# Mutating a two-helix minibinder against an Initiator Replication protein

The starting design is a 65-residue minibinder modelled against an Initiator Replication protein from Bacteroidota. The target sequence may represent a single domain of that protein.

Target: MAGIETFKQTNAITGARYDYTTTEKRLVYLSLIEVMKTVQDGITDDFFRRDLDLFIIEDQLKKSDPNDNRFRDYRKAVISLRKKDFSIDEVDGSWTETGFVTRGKYIKNKGLEVSISRDVLPYLYELTKRFTVLDATVVMTLASKFSQRFYEWCCQWRSVGQFDFTPDALRDVLMIKTQTGDLKIYVLEVAKAELMKMYEDGVSDLYFTYSEERGGRGRGGSVKRWIFKIHTKKKQIAQERAKNEDIVFVMRFLGQIFGKDSPLIDQALEALKTHENVKLFADRADELQTSGKLDQTKNKPGYIRSILQKEFGLDKK

Starting design: MKFKFERSSYKGSGYDVWLQMLKDFIKLLQMYKRSTDPEERFEIDMELNSLAFDMMQQLYKELDK

The two are predicted to dock like this:
């Protein structure tokens, strides 16, 4: 009944031998996260002129090791990453010799300071533009290689919102000969289910649905094409924001006051920042309308802008 | 004529493999910057994306174990 499951034990021995390698990859991973955070906040040319300084607090260093061996592993990882030559050769004959890590400093009871070479930063920036850390986590947790391929297609066609395949084209790109019914069961439904689970678990920011375009006569509904529609958290968050009653009210109110296409609407929403502030402003605007104070005001745009400035931080600096 | 990029033979483990992948990524990016053919640029861009996913997969698989 459960005899087969003993051979599928996940009790992999990760011993000290693999901790060293894992620790190096943790440092690279944390570097990519910090670059990605900086990219999201807007990069200036000064970002690439200095090494990127990271600080990993003591608790994060200890988090996965109950035997407290991580400090020795992190020192070895810093030494390894610093001593490994990294050569960048340009097509015009120019060259750069550096390490990925230029410096590391452990401060007892505080943490580990690591500096990432400025000469590598432009390439990490380009890498992060093509793939987010969240997207990479989805790829690494997907079990099926076909699910990984579908995830890649979803990422590549994200801005379009869909892609399609005939059954023949799908077989060709996956290099398989599986008949159409089995493609649906063992490839499409598996990939759909895996990506949906990752999306529901908050690991993936996207999933897909698909529809069948059928044709032919009497062939039991011959599939001519599958159309795969991509659903993302960014698009879903924007749709959910538009459906929020307080946000919709504020947008409508500001549109009436500033004009439908005014840039002040987006600026006001940025200044409000949180749903709590949106609700506070919505309540204030409703009071101004129902009390009649707004009807008494000649310069409504100036009056509302003043409230946003003084009470909600619009135009600070 | 179809674009082809042959990845290096990655040797070693951990950081060594990832660094070798990064060197290939840099080569591809330099090819992308030099190319003026829209179809070639599209194919290089797709290979850049594929290599970027493989680089991140290399890191995450080791972290999960």
């Amino acid at each position: 009944m459960a005899g087969i499951e003993t051979f599928k034990q996940t009790n992999a021995i990760t011993g000290a031998r693999y901790d060293y390698t894992t620790t190096e990859k943790r440092l690279v991973y944390l570097s990519l996260i910090e670059v990605m955070k900086t990219v999201q906040d807007g990069i200036t040319d000064d970002f690439f002129r200095r090494d990127l300084d990271l600080f990993i607090i003591e608790d994060q260093l200890k988090k996965s090791d109950p035997n407290d061996n991580r400090f020795r592993d992190y020192r070895k990882a810093v030494i390894s990453l610093r001593k490994k030559d990294f050569s960048i050769d340009e097509v015009d004959g120019s060259w750069t010799e550096t390490g990925f890590v230029t410096r590391g400093k452990y401060i007892k009871n505080k943490g580990l300071e690591v500096s990432i070479s400025r000469d590598v930063l432009p390439y990490l920036y380009e890498l992060t533009k093509r793939f987010t850390v969240l997207d990479a986590t989805v790829v690494m947790t997907l079990a099926s290689k076909f699910s990984q391929r579908f995830y890649e297609w979803c990422c590549q066609w994200r801005s379009v919102g869909q892609f399609d395949f005939t059954p023949d084209a799908l077989r060709d790109v996956l290099m398989i000969k599986t008949q159409t019914g089995d493609l649906k069961i063992y490839v499409l439904e598996v990939a759909k289910a895996e990506l949906m689970k990752m999306y529901e678990d908050g690991v993936s920011d996207l999933y897909f649905t698909y529809s069948e375009e059928r044709g032919g006569r009497g062939r039991g509904g011959s599939v001519k094409r599958w159309i795969f529609k991509i659903h993302t958290k960014k698009k879903q968050i924007a749709q959910e924001r538009a459906k929020n009653e307080d946000i919709v009210f504020v947008m409508r109110f500001l549109g009436q006051i500033f004009g439908k296409d005014s840039p002040l609407i987006d600026q006001a929403l940025e200044a409000l920042k949180t749903h709590e502030n949106v609700k506070l402003f919505a309540d204030r605007a409703d009071e101004l309308q129902t009390s009649g104070k707004l009807d008494q005001t000649k310069n409504k745009p100036g009056y509302i802008r003043s409230i946003l400035q003084k009470e909600f931080g619009l135009d600070k600096k | 004529m179809k674009f082809k990029f042959e990845r290096s033979s990655y040797k070693g483990s951990g950081y060594d493999v990832w660094l070798q992948m990064l060197k290939d990524f840099i080569k591809l990016l330099q090819m992308y910057k030099r190319s003026t053919d829209p179809e070639e640029r599209f194919e290089i861009d797709m290979e850049l994306n594929s290599l970027a996913f493989d680089m991140m997969q290399q890191l995450y698989k080791e972290l999960d174990k």

The binder lays two helices against the target. On helix 1, Y15, W18, L19, L22, F25 and I26 meet a largely hydrophobic target surface that includes V28, L81, F86, F100, Y123 and L127. On helix 2, D45, L48 and N49 gather around target R130, and M56 rests on target F131. Salt bridges link binder D16 to target K84 and binder E62 to target K25.

All structures and outcomes here are computed rather than measured, with each effect judged by comparing predicted interfaces. Every trial mutates the best design so far, called the reference.

## Trial 1: Q30R

Q30R leaves predicted binding about the same, so the starting design remains the reference. On helix 1, the glutamine hydrogen bonds to the backbone of target D89. Arginine instead forms a salt bridge with target E90 and a hydrogen bond to target Y123, while binder I26 loses contact with target I88. The gains and losses appear to balance.

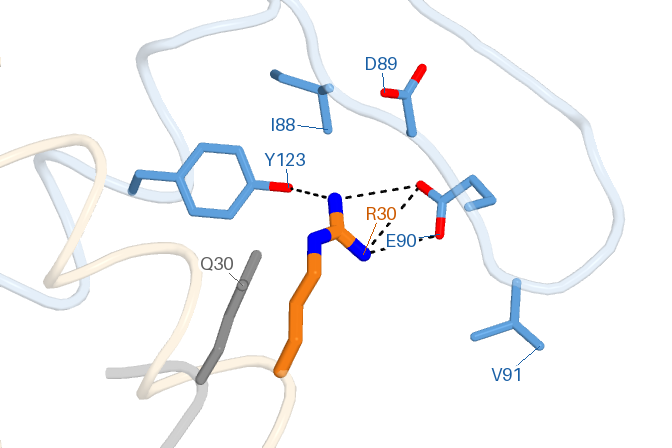
Q30R beside target I88, D89, E90, V91 and Y123, with the old side chain in gray, the new one in orange and target residues in blue. Only one of the repeated predictions is pictured each time, with dashes for its possible hydrogen bonds; the text counts only contacts that most of the models share.

## Trial 2: D64K

D64K is predicted to improve binding and enters the reference. Near the end of helix 2, aspartate and lysine alike only graze target M140, although binder F53 picks up a contact with target Y151. Reversing the charge may help, since lysine generally suits a helix's C-terminal end better than aspartate, but the local contacts do not explain the gain.

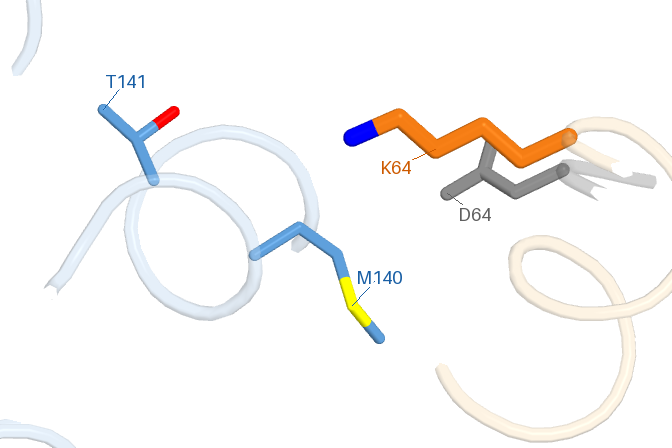
D64K with target M140 and T141.

## Trial 3: R34M/M46V

With R34M/M46V the modelled interface deteriorates, and neither mutation is kept. On helix 1, R34 rests against target V91, which methionine hardly reaches. On helix 2, M46 brushes target Q156, whereas valine finds no consistent partner. The binder also shifts, and its F53 loses target V139 and Y151. Reduced packing or valine's poor fit to helices could be responsible, but the two mutations cannot be separated.

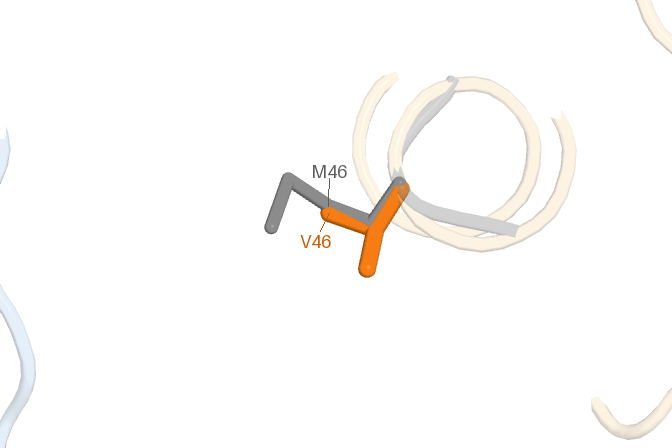
M46V, with the old binder laid onto the new pose and no target residue close enough to draw.

## Trial 4: L19F

The L19F variant is predicted to bind far more tightly and becomes the reference. Leucine at this helix 1 position contacts target K84 and F86. Phenylalanine keeps both and also reaches target V28, L81 and F100.

Nearby, binder L22 gains target F100 and L124, while binder Y15 gives up target L81 and K84. On helix 2, F53 gains target L134. The likely explanation is that the broad aromatic ring fills a hydrophobic pocket that leucine only partly occupies.

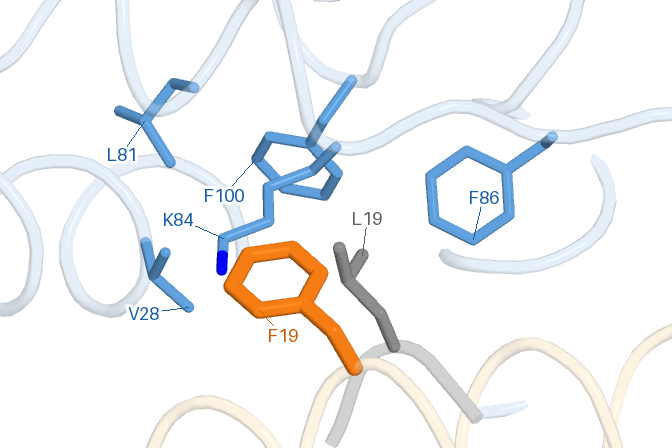
L19F among target V28, L81, K84, F86 and F100.

## Trial 5: K65T

K65T makes no appreciable difference to predicted binding and is not carried forward. The binder's last residue lies beyond helix 2 and only skims target K25, whether it is lysine or threonine. Binder Y15 regains target K84 without evident benefit. A chain end this loosely engaged probably contributes little.

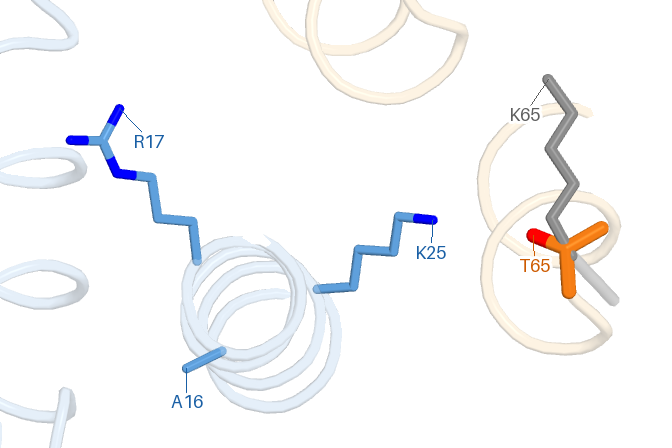
K65T near target A16, R17 and K25.

## Trial 6: W18F/D45Y

The W18F/D45Y variant is about as likely to bind as the reference, by the model, so the reference stands. On helix 1, W18 contacts target V28, while the smaller phenylalanine meets target L127. On helix 2, tyrosine replaces the D45 salt bridge to target R130 with a glancing contact.

The pose moves, and binder E62 loses its salt bridge to target K25. In exchange, binder D54 pairs with target R149, and binder Y15 and L59 form hydrogen bonds with target Y29. These new interactions may offset the lost ones.

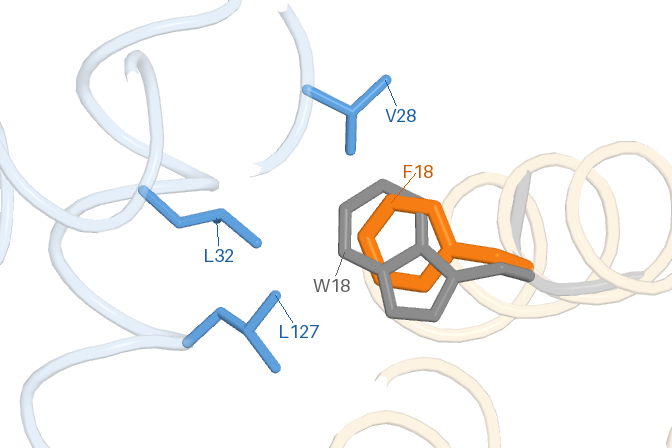
W18F with target V28, L32 and L127, the old binder laid onto the new pose.

## Trial 7: F19Q/K64I

F19Q/K64I is predicted to impair binding and is dropped. Glutamine keeps target F86 and hydrogen bonds to the backbone of target D85, but loses the ring's contacts with target V28, L81, K84 and F100. As the pose shifts, binder Y15 takes over some of that surface, and binder L22 loses target F100 and L124.

At position 64, isoleucine settles against target M140, which lysine only brushed. Losing the ring is the plausible cost, though the pairing hides each mutation's share.

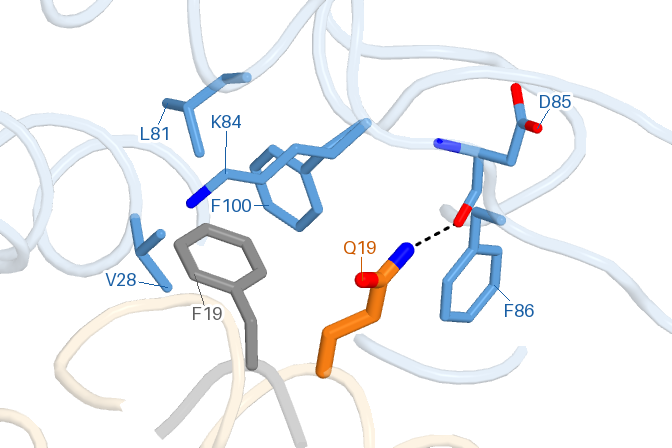
F19Q with target V28, L81, K84, D85, F86 and F100.

## Trial 8: F19N/L48A

The F19N/L48A variant is predicted to bind far worse, leaving the reference in place. Of the ring's partners, the short, polar asparagine retains only target F86, and binder L22 loses target L124. On helix 2, alanine still contacts target R130, as leucine did. The contacts point toward position 19, but L48A may contribute too.

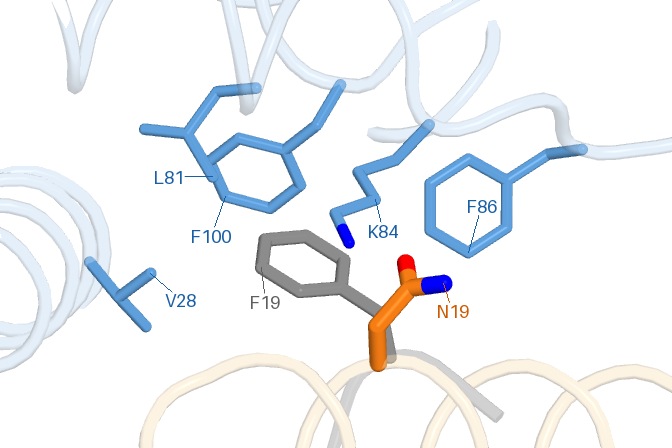
F19N with target V28, L81, K84, F86 and F100.

## Trial 9: F19K

F19K makes the design far less likely to bind, by the model, and is not kept. Lysine forms a salt bridge with target D85 and lies against target F86, but gives up target V28, L81, K84 and F100. Binder L22 again loses target L124. This time the mutation stands alone, and it suggests that a charge pair beside the pocket cannot replace nonpolar packing within it.

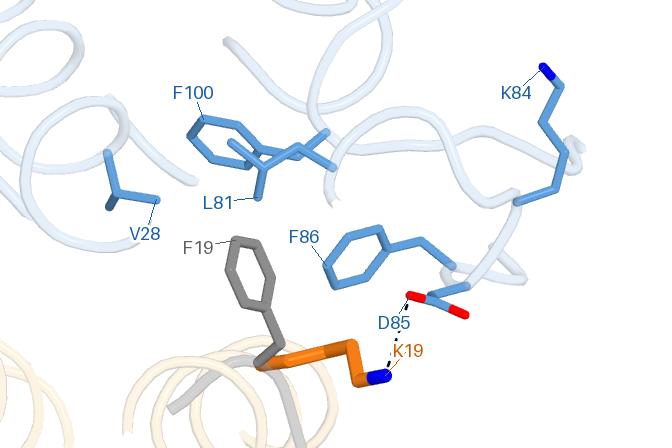
F19K with target V28, L81, K84, D85, F86 and F100.

## Trial 10: Q30Y

With Q30Y, predicted binding is essentially unchanged, and the reference keeps its glutamine. Tyrosine trades the hydrogen bond to the target D89 backbone for packing along target D89, E90 and V91. Glutamine, arginine and tyrosine all fare alike here, so this position seems to accept quite different ways of meeting the target.

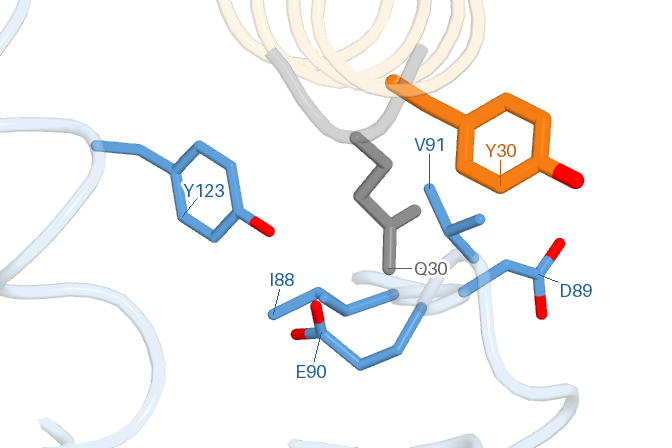
Q30Y beside target I88, D89, E90, V91 and Y123.

## Trial 11: F19V

The F19V variant is predicted to bind much more weakly and is set aside. Valine reaches only target F86, and the binder shifts, with its Y15 picking up target K84. Being hydrophobic is evidently not enough. Valine is probably too short to span the pocket, consistent with leucine also falling well behind phenylalanine.

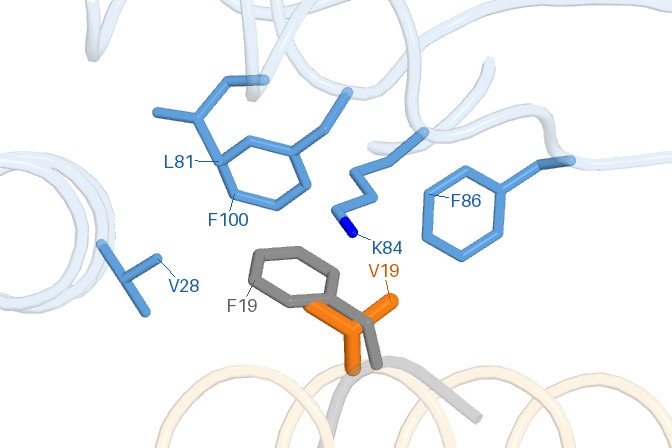
F19V among target V28, L81, K84, F86 and F100.

## Trial 12: L48D

L48D is predicted to impair binding, so leucine stays. On helix 2, it lies against target R130. Aspartate forms a salt bridge with that arginine, but binder D45 loses its own bridge to it. Elsewhere, binder M56 gains target L127 and binder F53 loses target L134.

Around the arginine, the design thus swaps one charge pair for another while giving up nonpolar packing, which may explain the decline. Placing two acidic residues a helical turn apart could add to the cost.

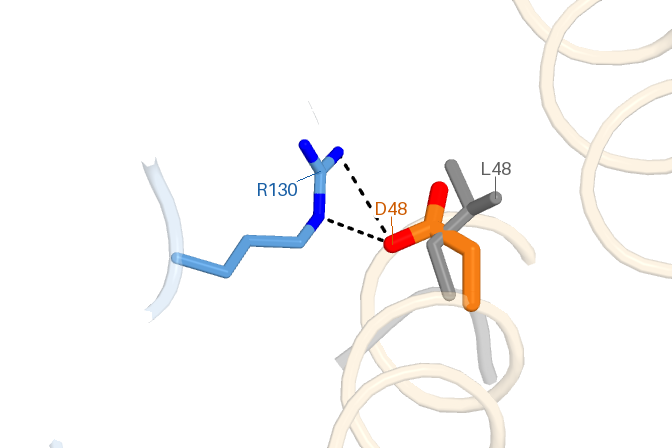
L48D and target R130, with the old binder laid onto the new pose.

## Trial 13: L29N

L29N has little effect on predicted binding and is not adopted. On helix 1, leucine touches target Y123 and E126, while asparagine keeps only the tyrosine. The leucine's contact with target E126 therefore appears dispensable.

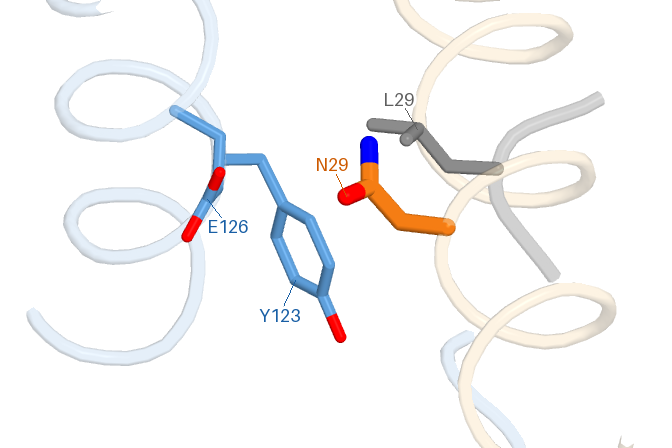
L29N beside target Y123 and E126.

## Trial 14: L29Y/Y60V

With L29Y/Y60V the modelled interface improves, and both mutations join L19F and D64K in the reference. The binder's new Y29 preserves the packing against target Y123 and E126 and adds a hydrogen bond to that glutamate.

On helix 2, replacing Y60 with valine keeps target A136 and exchanges target T10 for M140. Binder L63 gains target K25, while binder F53 loses target L134. The added hydrogen bond and the compact nonpolar contact are both plausible benefits, but neither mutation is tested alone.

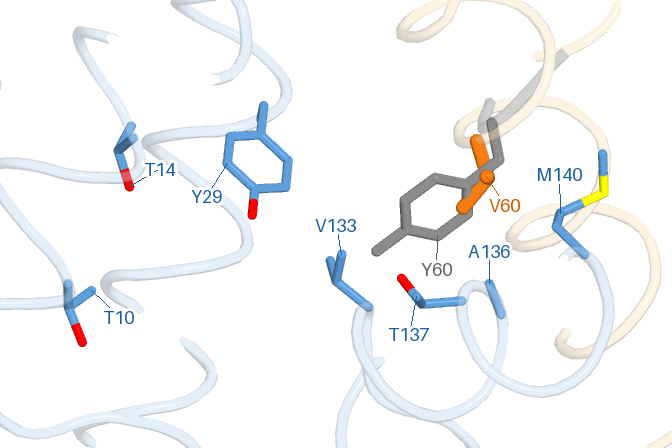
Y60V with nearby target residues, including T10, V133, A136, T137 and M140.

## Trial 15: L22R/D45T

The L22R/D45T variant is far less likely to bind, by the model, and is discarded. It cannot be placed reliably on the target, so its contacts are unknown. In the reference, L22 on helix 1 nestles among target F86, F100 and L124, and D45 on helix 2 pairs with target R130.

Forcing a long, charged arginine into that hydrophobic cluster is the likelier problem, especially as the D45 salt bridge disappears without net harm in trial 6. That remains an inference, because both trials involve paired mutations.

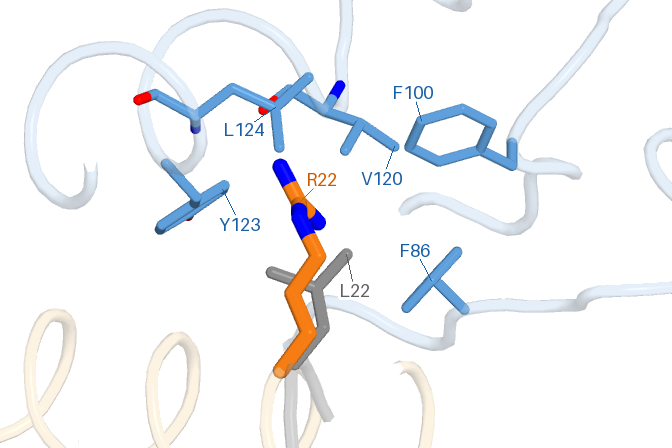
L22R with target F86, F100, V120, Y123 and L124, the variant laid onto the earlier design's pose.

## Trial 16: F19D

With F19D the modelled interface deteriorates sharply, and the reference is retained. Phenylalanine here contacts target V28, L81, K84 and F100, of which aspartate keeps only K84. The pose shifts and helix 2 contacts rearrange, with binder F53 losing target F131 and binder V60 losing target A136. Aspartate probably leaves the pocket underfilled while bringing a charge close to nonpolar surface.

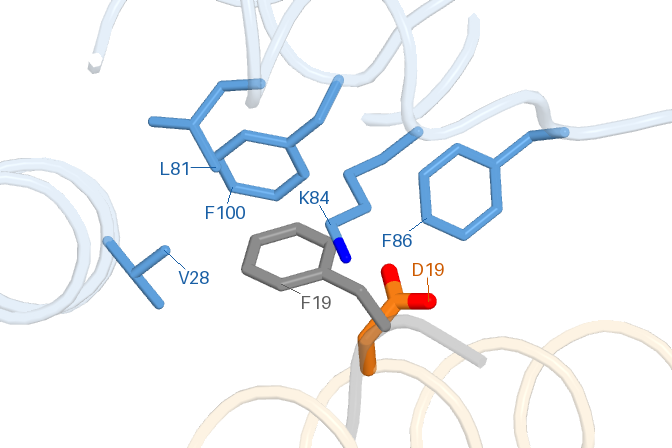
F19D among target V28, L81, K84, F86 and F100.

## The best design

Final sequence: MKFKFERSSYKGSGYDVWFQMLKDFIKLYQMYKRSTDPEERFEIDMELNSLAFDMMQQLVKELKK

The best design comes from trial 14 and carries L19F/L29Y/Y60V/D64K. It is predicted to bind far better than the starting design, and its interface is modelled with confidence.

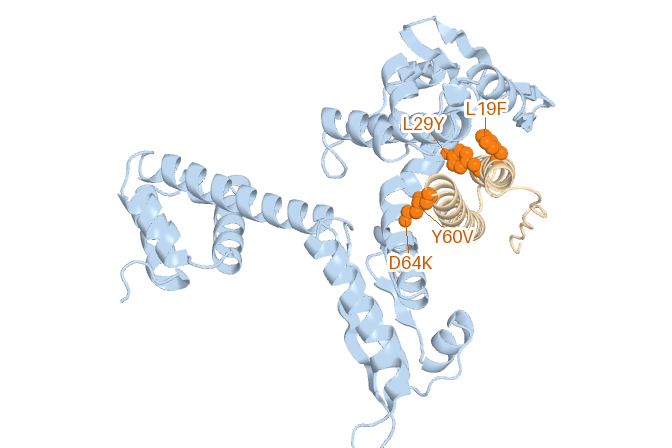
The whole final complex, with the target in pale blue, the binder in pale orange and the side chains of L19F/L29Y/Y60V/D64K as orange spheres.

## What this target wants from a binder

Above all, the predictions favor a large aromatic side chain at binder position 19, where phenylalanine reaches target V28, L81, K84 and F100. Smaller aliphatic and charged residues fare far worse, and both double mutants with a polar amide there also fall behind. Next to it, binder L22 covers target F86, F100 and L124, a site that appears to need a nonpolar residue.

On helix 2, the predictions favor leucine over aspartate at position 48, against target R130, with binder D45 and N49 supplying polar contacts. Binder F53, M55 and M56 extend the packing across target L127 and F131, though none of them is mutated here. Lysine is preferred to aspartate at binder position 64. Binder Y29 and V60 are favored as a pair, as is keeping R34 and M46, while positions 30 and 65 tolerate the substitutions tried.

The change the predictions most consistently discourage is trading well-fitted hydrophobic packing for a salt bridge. At both binder positions 19 and 48, the new bridge forms and predicted binding still weakens.